# A nanobody against a saposin B-type domain

The target is a saposin B-type domain-containing protein from Cuerna arida, and the sequence used may be a single domain of it.

Target sequence: MASWTFFVGILLIVSAQRWAEADNLVNLSQEILKKLKTLDAEIANGLGDEKCKSGVKTHADWLKKEVDVCLKAKRAEIRSACEQELAKYPAMIDNFVDTLQRGCRGY

Starting nanobody (VHH): QVQLVESGGGLVQAGGSLRLSCAASESISKVPAMGWFRQAPGPEREFVATISSFGGSTYYRNSVKGRFTISRDNAKNTVYLQMNNMKPEDTAVYYCAAGQFFLALGESEAPYWGQGTQVTVSS

A model of the two together, with the target as the first chain:
């Protein structure tokens, strides 16, 4: 029994895994987009006044635009800048969700 | 609407330094980023530097890395560009801009621009 197809299959799997593991920007962006969907729901259903909800919505819209551009970036220098910038977004989004759930107290 | 006013331009000798300021009419934390572009004789503005209001990241054009430093003072609603070891090719009108961090990436439109300040570097 020739095992050549087995070796080819292993090489393709390893290559695909290396590409997926090296693409931290895509993984980070997908995490942020998921959190932004949650934030959109909280804006729609949240307890805060219209000024607070409008302010959070404005930030959320900018974050979405930033993520969309970073997902399309191809140059390594730009992708590195994107990873550094977007690393802060998950915590920012979590804070906005908490703010809305508290009815914008302290906002 | 964010209004932006540049200052600090002028004439400097090659190897010299100059600091540009960009004062904003509203809190600079309301937009994702502020930055600097420049236009030498020719049709295109080129990116120089940007600083994020959200993540705090900085990004520079390769030709200015190590010579230029962008910074911000949120209390004064002002962004600075410290330009050191200046070269004749740095001669341009420098524009402050506010909007997406990705003005630096060339992927988006800046909604807010200043009027520009002339920087001239003599040999």
């Amino acid at each position: 029994m020739a095992s050549w197809t087995f070796f080819v299959g292993i090489l393709l799997i390893v290559s695909a895994q290396r590409w997926a593991e090296a693409d931290n920007l895509v993984n980070l962006s997908q995490e942020i987009l998921k959190k932004l969907k949650t934030l959109d729901a909280e804006i729609a259903n949240g307890l805060g006044d219209e000024k607070c909800k409008s302010g959070v919505k404005t930030h959320a819209d900018w974050l979405k635009k930033e993520v969309d551009v970073c997902l399309k970036a191809k140059r390594a220098e730009i992708r590195s800048a994107c990873e550094q910038e977007l690393a802060k977004y998950p915590a920012m989004i979590d804070n906005f969700v908490d703010t809305l759930q508290r009815g914008c107290r302290g906002y | 609407q964010v209004q932006l006013v540049e200052s600090g331009g002028g004439l400097v000798q090659a190897g010299g330094s100059l600091r540009l300021s960009c004062a904003a009419s509203e809190s600079i934390s309301k937009v994702p980023a502020m930055g600097w572009f420049r236009q030498a004789p020719g049709p295109e503005r080129e990116f120089v530097a940007t600083i994020s209001s959200f993540g705090g990241s900085t990004y520079y054009r390769n030709s200015v890395k190590g010579r230029f430093t962008i910074s911000r003072d949120n209390a004064k609603n002002t962004v600075y560009l410290q330009m050191n070891n200046m070269k004749p090719e740095d001669t341009a009108v420098y524009y402050c801009a506010a909007g997406q961090f990705f003005l630096a990436l060339g992927e988006s439109e800046a909604p807010y621009w200043g009027q520009g300040t002339q920087v001239t570097v003599s040999s």

The site is a helical surface. It mixes nonpolar and aromatic target residues, including W62, L63, V69, I78, A81, Y89 and M92, with H59 and the charged K65, E66, E77, E85 and K88. Residues are numbered sequentially along each chain, not by an antibody scheme.

Every structure and every effect on binding described here comes from computation rather than experiment. All mutations are in the binder, and each variant is built on and compared with the baseline, the best design so far.

## The CDR1 edge

Q: Binder S29, in CDR1, only grazes target H59. What does S29->N do?

A: The modelled interface is essentially unchanged, and the starting design remains the baseline. N29 also just brushes H59, while the backbone of binder K30 gains a hydrogen bond to target W62. The side chain probably lies too far out for an exchange of small polar groups to matter.

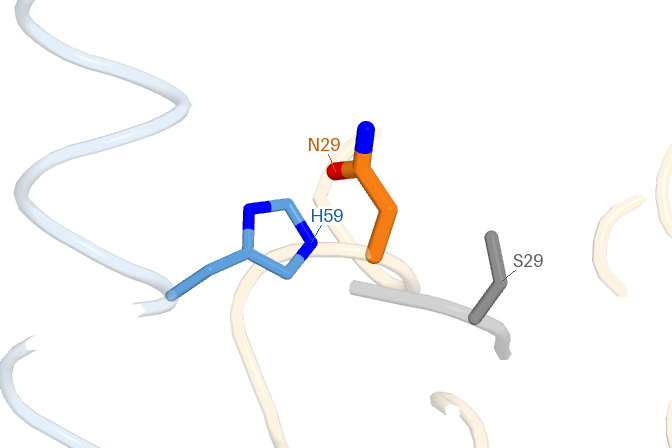
S29->N is shown beside target H59, with the old side chain in gray, the new one in orange and the target in blue. The close-ups each come from a single predicted structure, whose polar contacts are dashed; the text goes by what most predictions agree on, which may be fewer bonds.

## CDR2 and CDR3 across the helices

Q: Binder F54, in CDR2, rests against target H59, W62, L63, Y89 and M92. Binder Q100, in CDR3, lies along target W62, K65 and E66 and hydrogen-bonds to the K65 backbone. How does F54->I + Q100->R fare?

A: This variant is predicted to bind more weakly and is dropped. It cannot be placed reliably on the target, so its contacts are unknown. Isoleucine might fit the nonpolar patch poorly, or arginine might disturb CDR3, but this pair cannot separate the two effects.

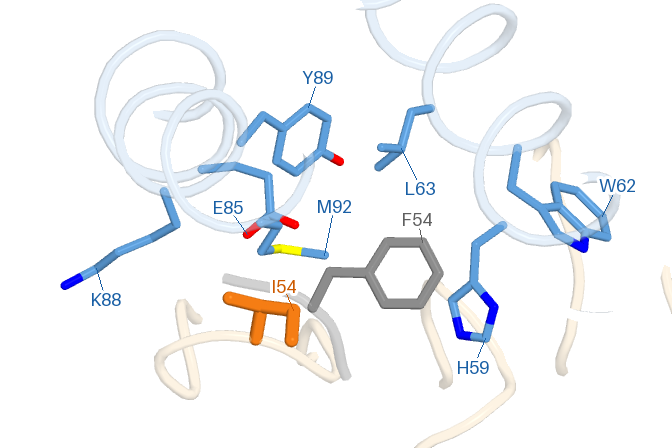
F54->I is laid onto the earlier design's pose, among target H59, W62, L63, Y89 and M92.

Q: Binder S52, in CDR2, forms a hydrogen bond with target E85. What follows from S52->D?

A: The modelled interface deteriorates, and S52 stays. No dependable binding arrangement emerges, but chemistry suggests a reason. Serine can donate a hydrogen bond to glutamate, whereas an aspartate side chain normally cannot and brings a second negative charge close to the first.

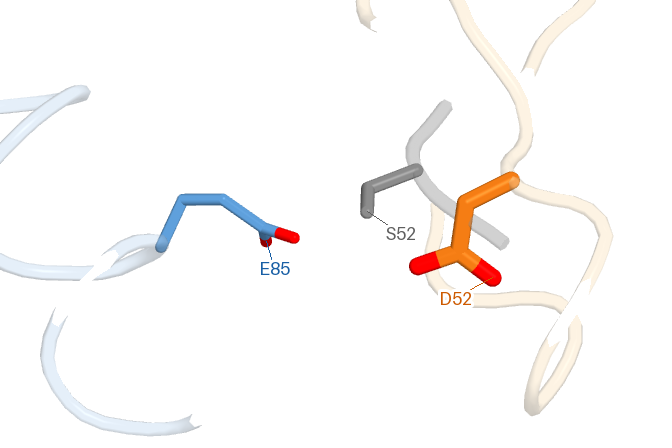
S52->D is shown next to target E85.

Q: Binder G55, in CDR2, makes only glancing contact with target E85 and K88, and binder L105, in CDR3, sits against target V69 and I78. What is the effect of G55->A + L105->V?

A: Weaker binding is predicted, with no trustworthy placement, so neither mutation is kept. The shorter valine may fall short of its nonpolar partners, and alanine may restrict the CDR2 turn. Either or both could be responsible.

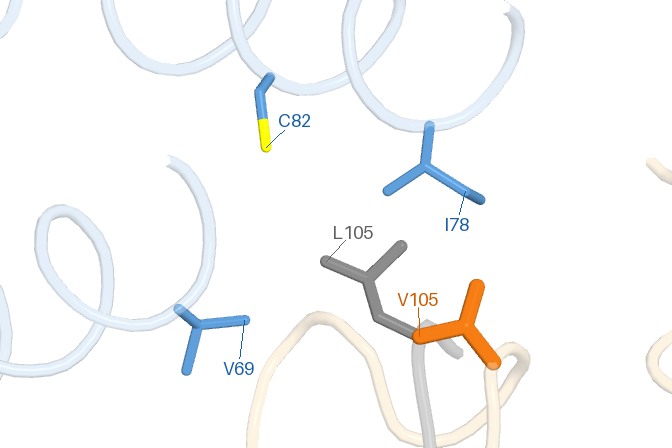
L105->V is shown with target V69, I78 and C82.

Q: The ring of binder Y59, in CDR2, leans on target E77 and I78. What happens with Y59->H?

A: The modelled interface deteriorates, and the baseline keeps its tyrosine. The complex is too uncertain to reveal new contacts. Histidine has a smaller, more polar ring, which plausibly covers I78 less well.

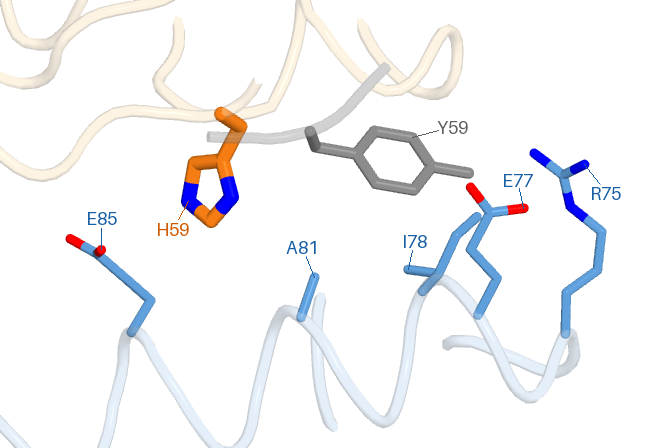
Y59->H is shown near target R75, E77, I78, A81 and E85.

Q: Binder F54 covers the target patch around W62, L63 and M92, while binder L105 meets target V69 and I78. How does F54->T + L105->I compare?

A: It is predicted to bind more weakly and is set aside, with its position on the target unresolved. Threonine removes much of the nonpolar surface at 54, and isoleucine keeps the size of leucine but branches nearer the backbone. Both could loosen the packing, and neither is tested alone.

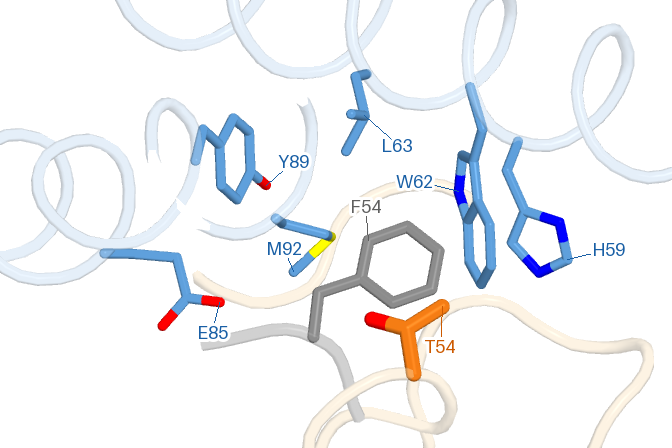
F54->T is shown among target H59, W62, L63, Y89 and M92.

Q: Binder Q100 contacts target W62, K65 and E66, with a hydrogen bond to the K65 backbone. What does Q100->R do by itself?

A: The modelled interface deteriorates, so Q100 remains. Without a reliable structure, one can only infer that the long, positive arginine is awkward beside K65. Because this mutation is unfavorable alone, the earlier pair that contains it says little about isoleucine at 54.

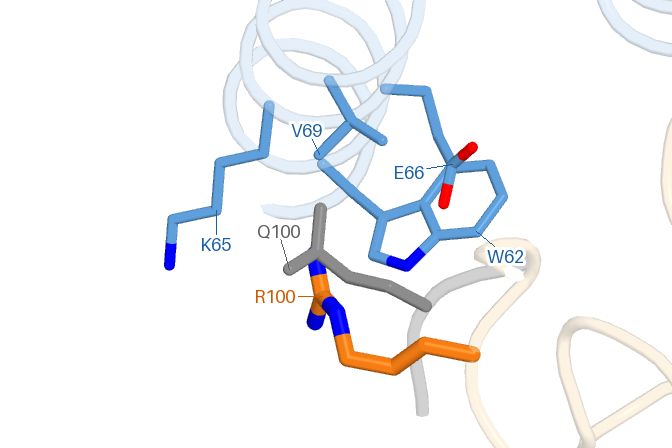
Q100->R is shown with target W62, K65, E66 and V69.

Q: Binder S52 is a small hydrogen-bonding partner for target E85. What comes of S52->M?

A: The variant is predicted to bind more weakly, has no convincing placement and is discarded. Methionine is uncharged, so repulsion cannot explain both results at this position. Aspartate and methionine are both larger than serine and lack its hydroxyl, which suggests a preference for a small hydrogen-bond donor.

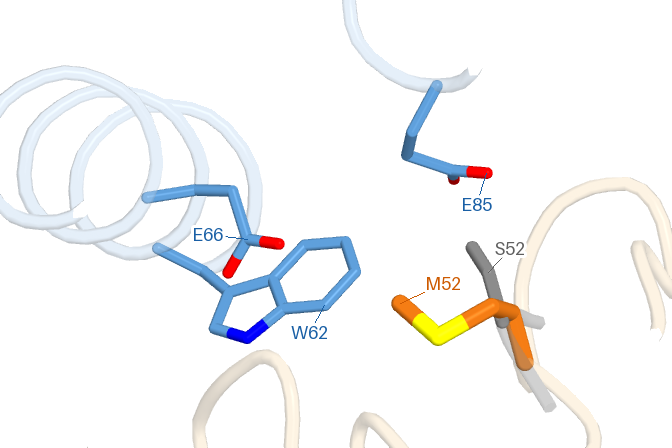
S52->M is shown with target W62, E66 and E85.

Q: Binder L105 makes nonpolar contact with target V69 and I78. What is the result of L105->G?

A: The modelled interface deteriorates, and leucine is retained. The new contacts cannot be read with confidence. Glycine removes the side chain and frees the backbone, so the cost may come from lost packing, a less ordered CDR3, or both.

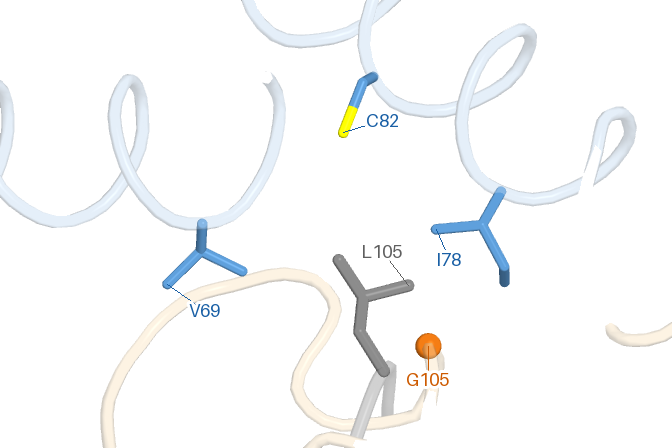
L105->G is shown near target V69, I78 and C82.

## The CDR2 turn and its surroundings

Q: Binder G55 lies just within reach of target E85 and K88. How does G55->S affect the interface?

A: Predicted binding is about the same, so the starting design is still the baseline. S55 forms a hydrogen bond with E85, and the binder shifts on the target. A new hydrogen bond need not be a net gain, and here it may only repay the cost of taking polar groups out of water.

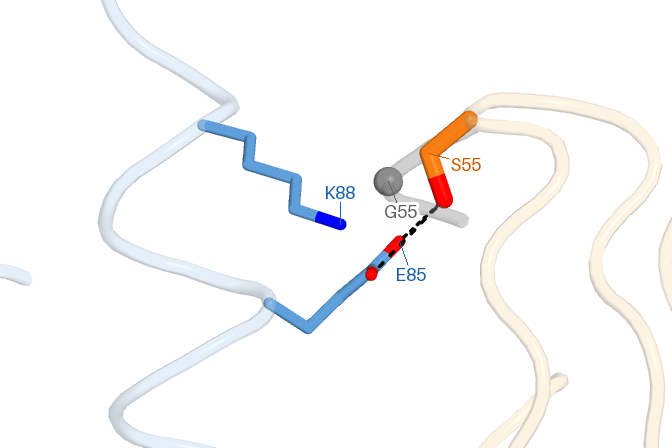
G55->S is shown beside target E85 and K88.

Q: Binder F54 contacts target H59, W62, L63, Y89 and M92, and binder G99, in CDR3, skims target W62. What does F54->W + G99->L do?

A: The modelled interface improves, and both mutations enter the baseline. The binder repositions, with W54 against H59, W62 and M92, while L99 has no consistent contact with the target. Binder F101 gains packing against target V69, and binder Q100 loses its packing against target W62, K65 and E66.

These mixed changes do not clearly explain the gain. The larger ring may reseat CDR2, or leucine may reshape CDR3, and neither mutation can take the credit alone.

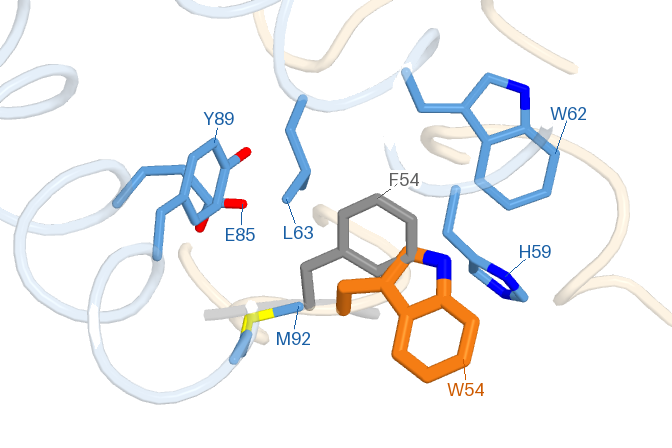
F54->W is shown among target H59, W62, L63, Y89 and M92.

Q: In this baseline, binder G55 hydrogen-bonds through its backbone to target E85 and K88. What happens with G55->T?

A: The variant is predicted to bind more tightly and becomes the baseline. T55 hydrogen-bonds to E85 and fits against target E85, K88 and Y89. Binder S57 gains a hydrogen bond to K88 while losing its packing against E85.

Threonine offers a hydroxyl, as serine does, plus a methyl group that probably supplies useful packing. Serine is tested on a different baseline, however, so the comparison does not isolate that methyl.

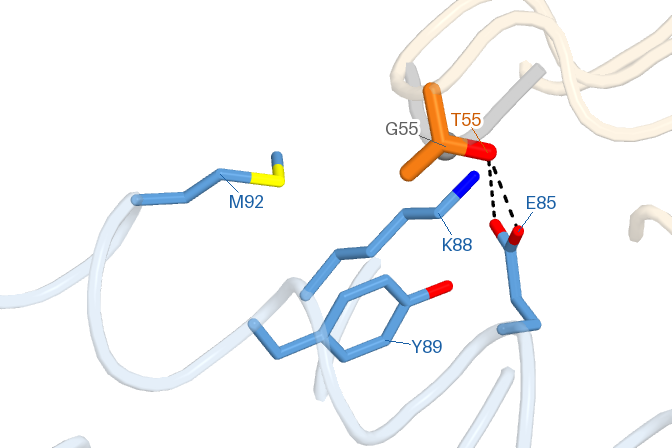
G55->T is shown with target E85, K88, Y89 and M92.

Q: Binder Y59 now lies over target I78 and A81. What is the effect of Y59->I?

A: The modelled interface deteriorates sharply, and Y59 stays. I59 reaches A81 but no longer I78, and binder S52 loses its hydrogen bond to target E85. New contacts from binder W54 to target F96 and from binder T55 to target M92 do not compensate. Together with the histidine result, this suggests that the position needs the reach and broad face of tyrosine, which neither a smaller ring nor a branched hydrocarbon supplies.

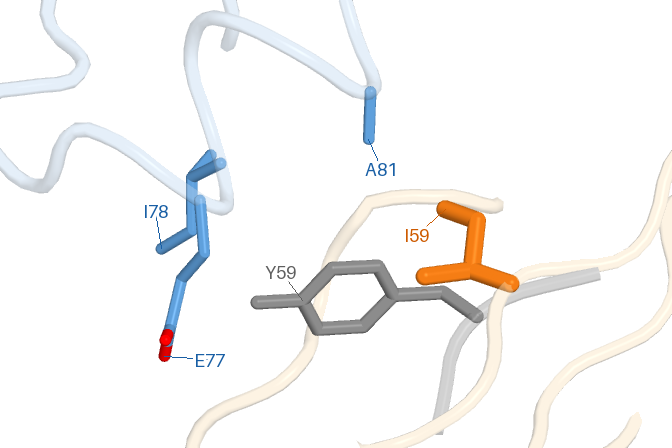
Y59->I is shown with target E77, I78 and A81.

Q: Binder T55 hydrogen-bonds to target E85 and nestles against E85, K88 and Y89, while binder Y59 covers target I78 and A81. How does T55->I + Y59->S fare?

A: It is predicted to bind far more weakly and is rejected, with no credible arrangement to inspect. Position 55 loses its hydroxyl and position 59 its ring. The other variants at 59 make the missing ring a likely contributor, but the share due to isoleucine is unknown.

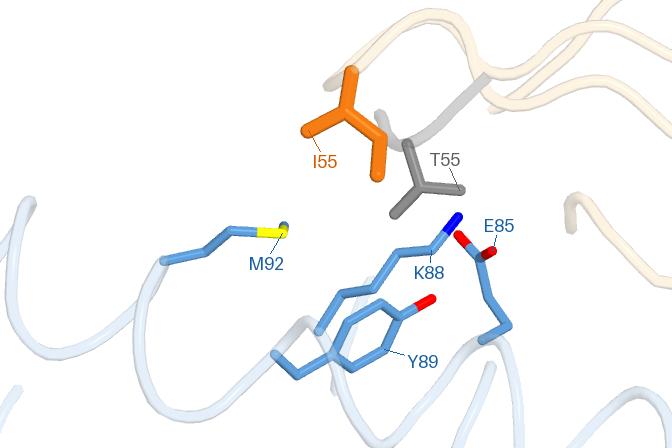
T55->I is shown near target E85, K88, Y89 and M92.

Q: Binder W54 presses against target H59, W62 and M92. What follows from W54->L?

A: The modelled interface improves greatly, and L54 joins the baseline. Leucine keeps those partners and also reaches target L63, while the backbone of binder L103 gains a hydrogen bond to target E66.

A compact, flexible side chain may settle into this patch better than a rigid indole, letting CDR3 seat more favorably too. This does not mean that any smaller residue will serve, since isoleucine and threonine appear here only in pairs with weaker predicted binding.

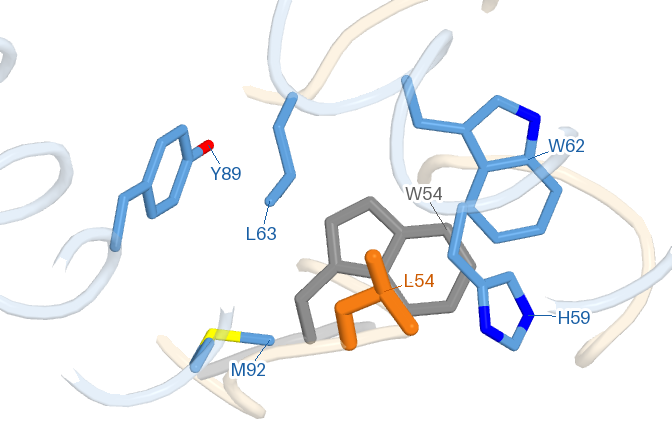
W54->L is shown among target H59, W62, L63, Y89 and M92.

## CDR1 near target W62

Q: Binder S29 now makes faint contact with target W62. What does S29->N do in this setting?

A: The modelled interface holds steady, and the mutation is not carried forward. N29 has the same marginal contact with W62. The changes in the other loops apparently leave this position on the periphery.

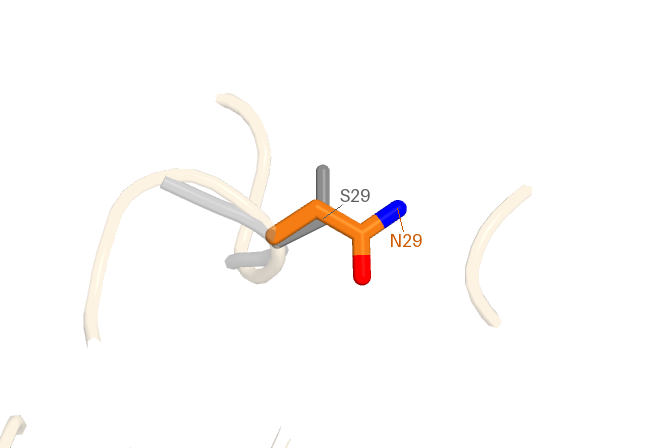
S29->N is shown with no target residue close enough to be drawn.

Q: With binder S29 still at the fringe of target W62, what is the effect of S29->E?

A: Predicted binding is again about level, so serine stays. E29 scarcely meets W62. Its negative charge probably faces solvent, where it neither finds a partner nor causes a conflict.

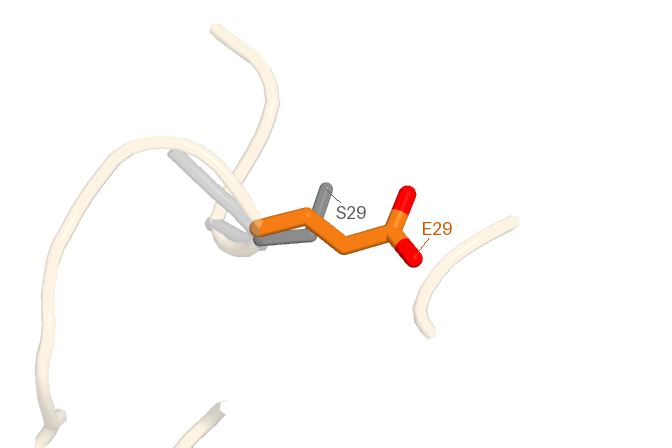
S29->E is shown without target residues, as none lies near enough.

## The interface as a whole

The best design carries F54->L + G55->T + G99->L relative to the start. It is predicted to bind far more tightly than the starting nanobody, and its interface is modelled with confidence.

Final sequence: QVQLVESGGGLVQAGGSLRLSCAASESISKVPAMGWFRQAPGPEREFVATISSLTGSTYYRNSVKGRFTISRDNAKNTVYLQMNNMKPEDTAVYYCAALQFFLALGESEAPYWGQGTQVTVSS

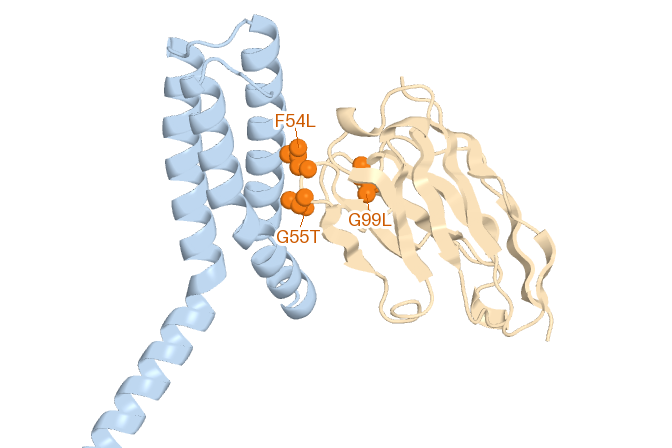
The whole final complex is shown with the target in pale blue, the binder in pale orange and the side chains that differ from the start as orange spheres.

The predictions favor a CDR2 that combines well-fitted nonpolar groups with small hydroxyl side chains. Binder position 54 does best with leucine against target H59, W62, L63 and M92. Threonine suits position 55, where it hydrogen-bonds to target E85 and, in the final design, lies against E85, K88 and M92. Binder S57 adds hydrogen bonds to target E85 and K88, and position 59 favors tyrosine over target I78 and A81.

The other loops complete the final interface, although no variant tests the following residues directly. Binder P32 meets target W62, binder F101 covers target K65, E66 and V69, binder F102 rests on target E85, and binder L103 lies against target A81 and C82. The backbones of F102 and L103 both hydrogen-bond to target E66.

The predictions also favor keeping binder S52, Q100 and L105, as judged on the starting design, although none is among the main final contacts. They argue against an acidic or bulky residue at 52, histidine or isoleucine at 59, arginine at 100 and glycine at 105. The separate value of L99 is unknown, and the polar replacements tried at binder position 29 make little difference.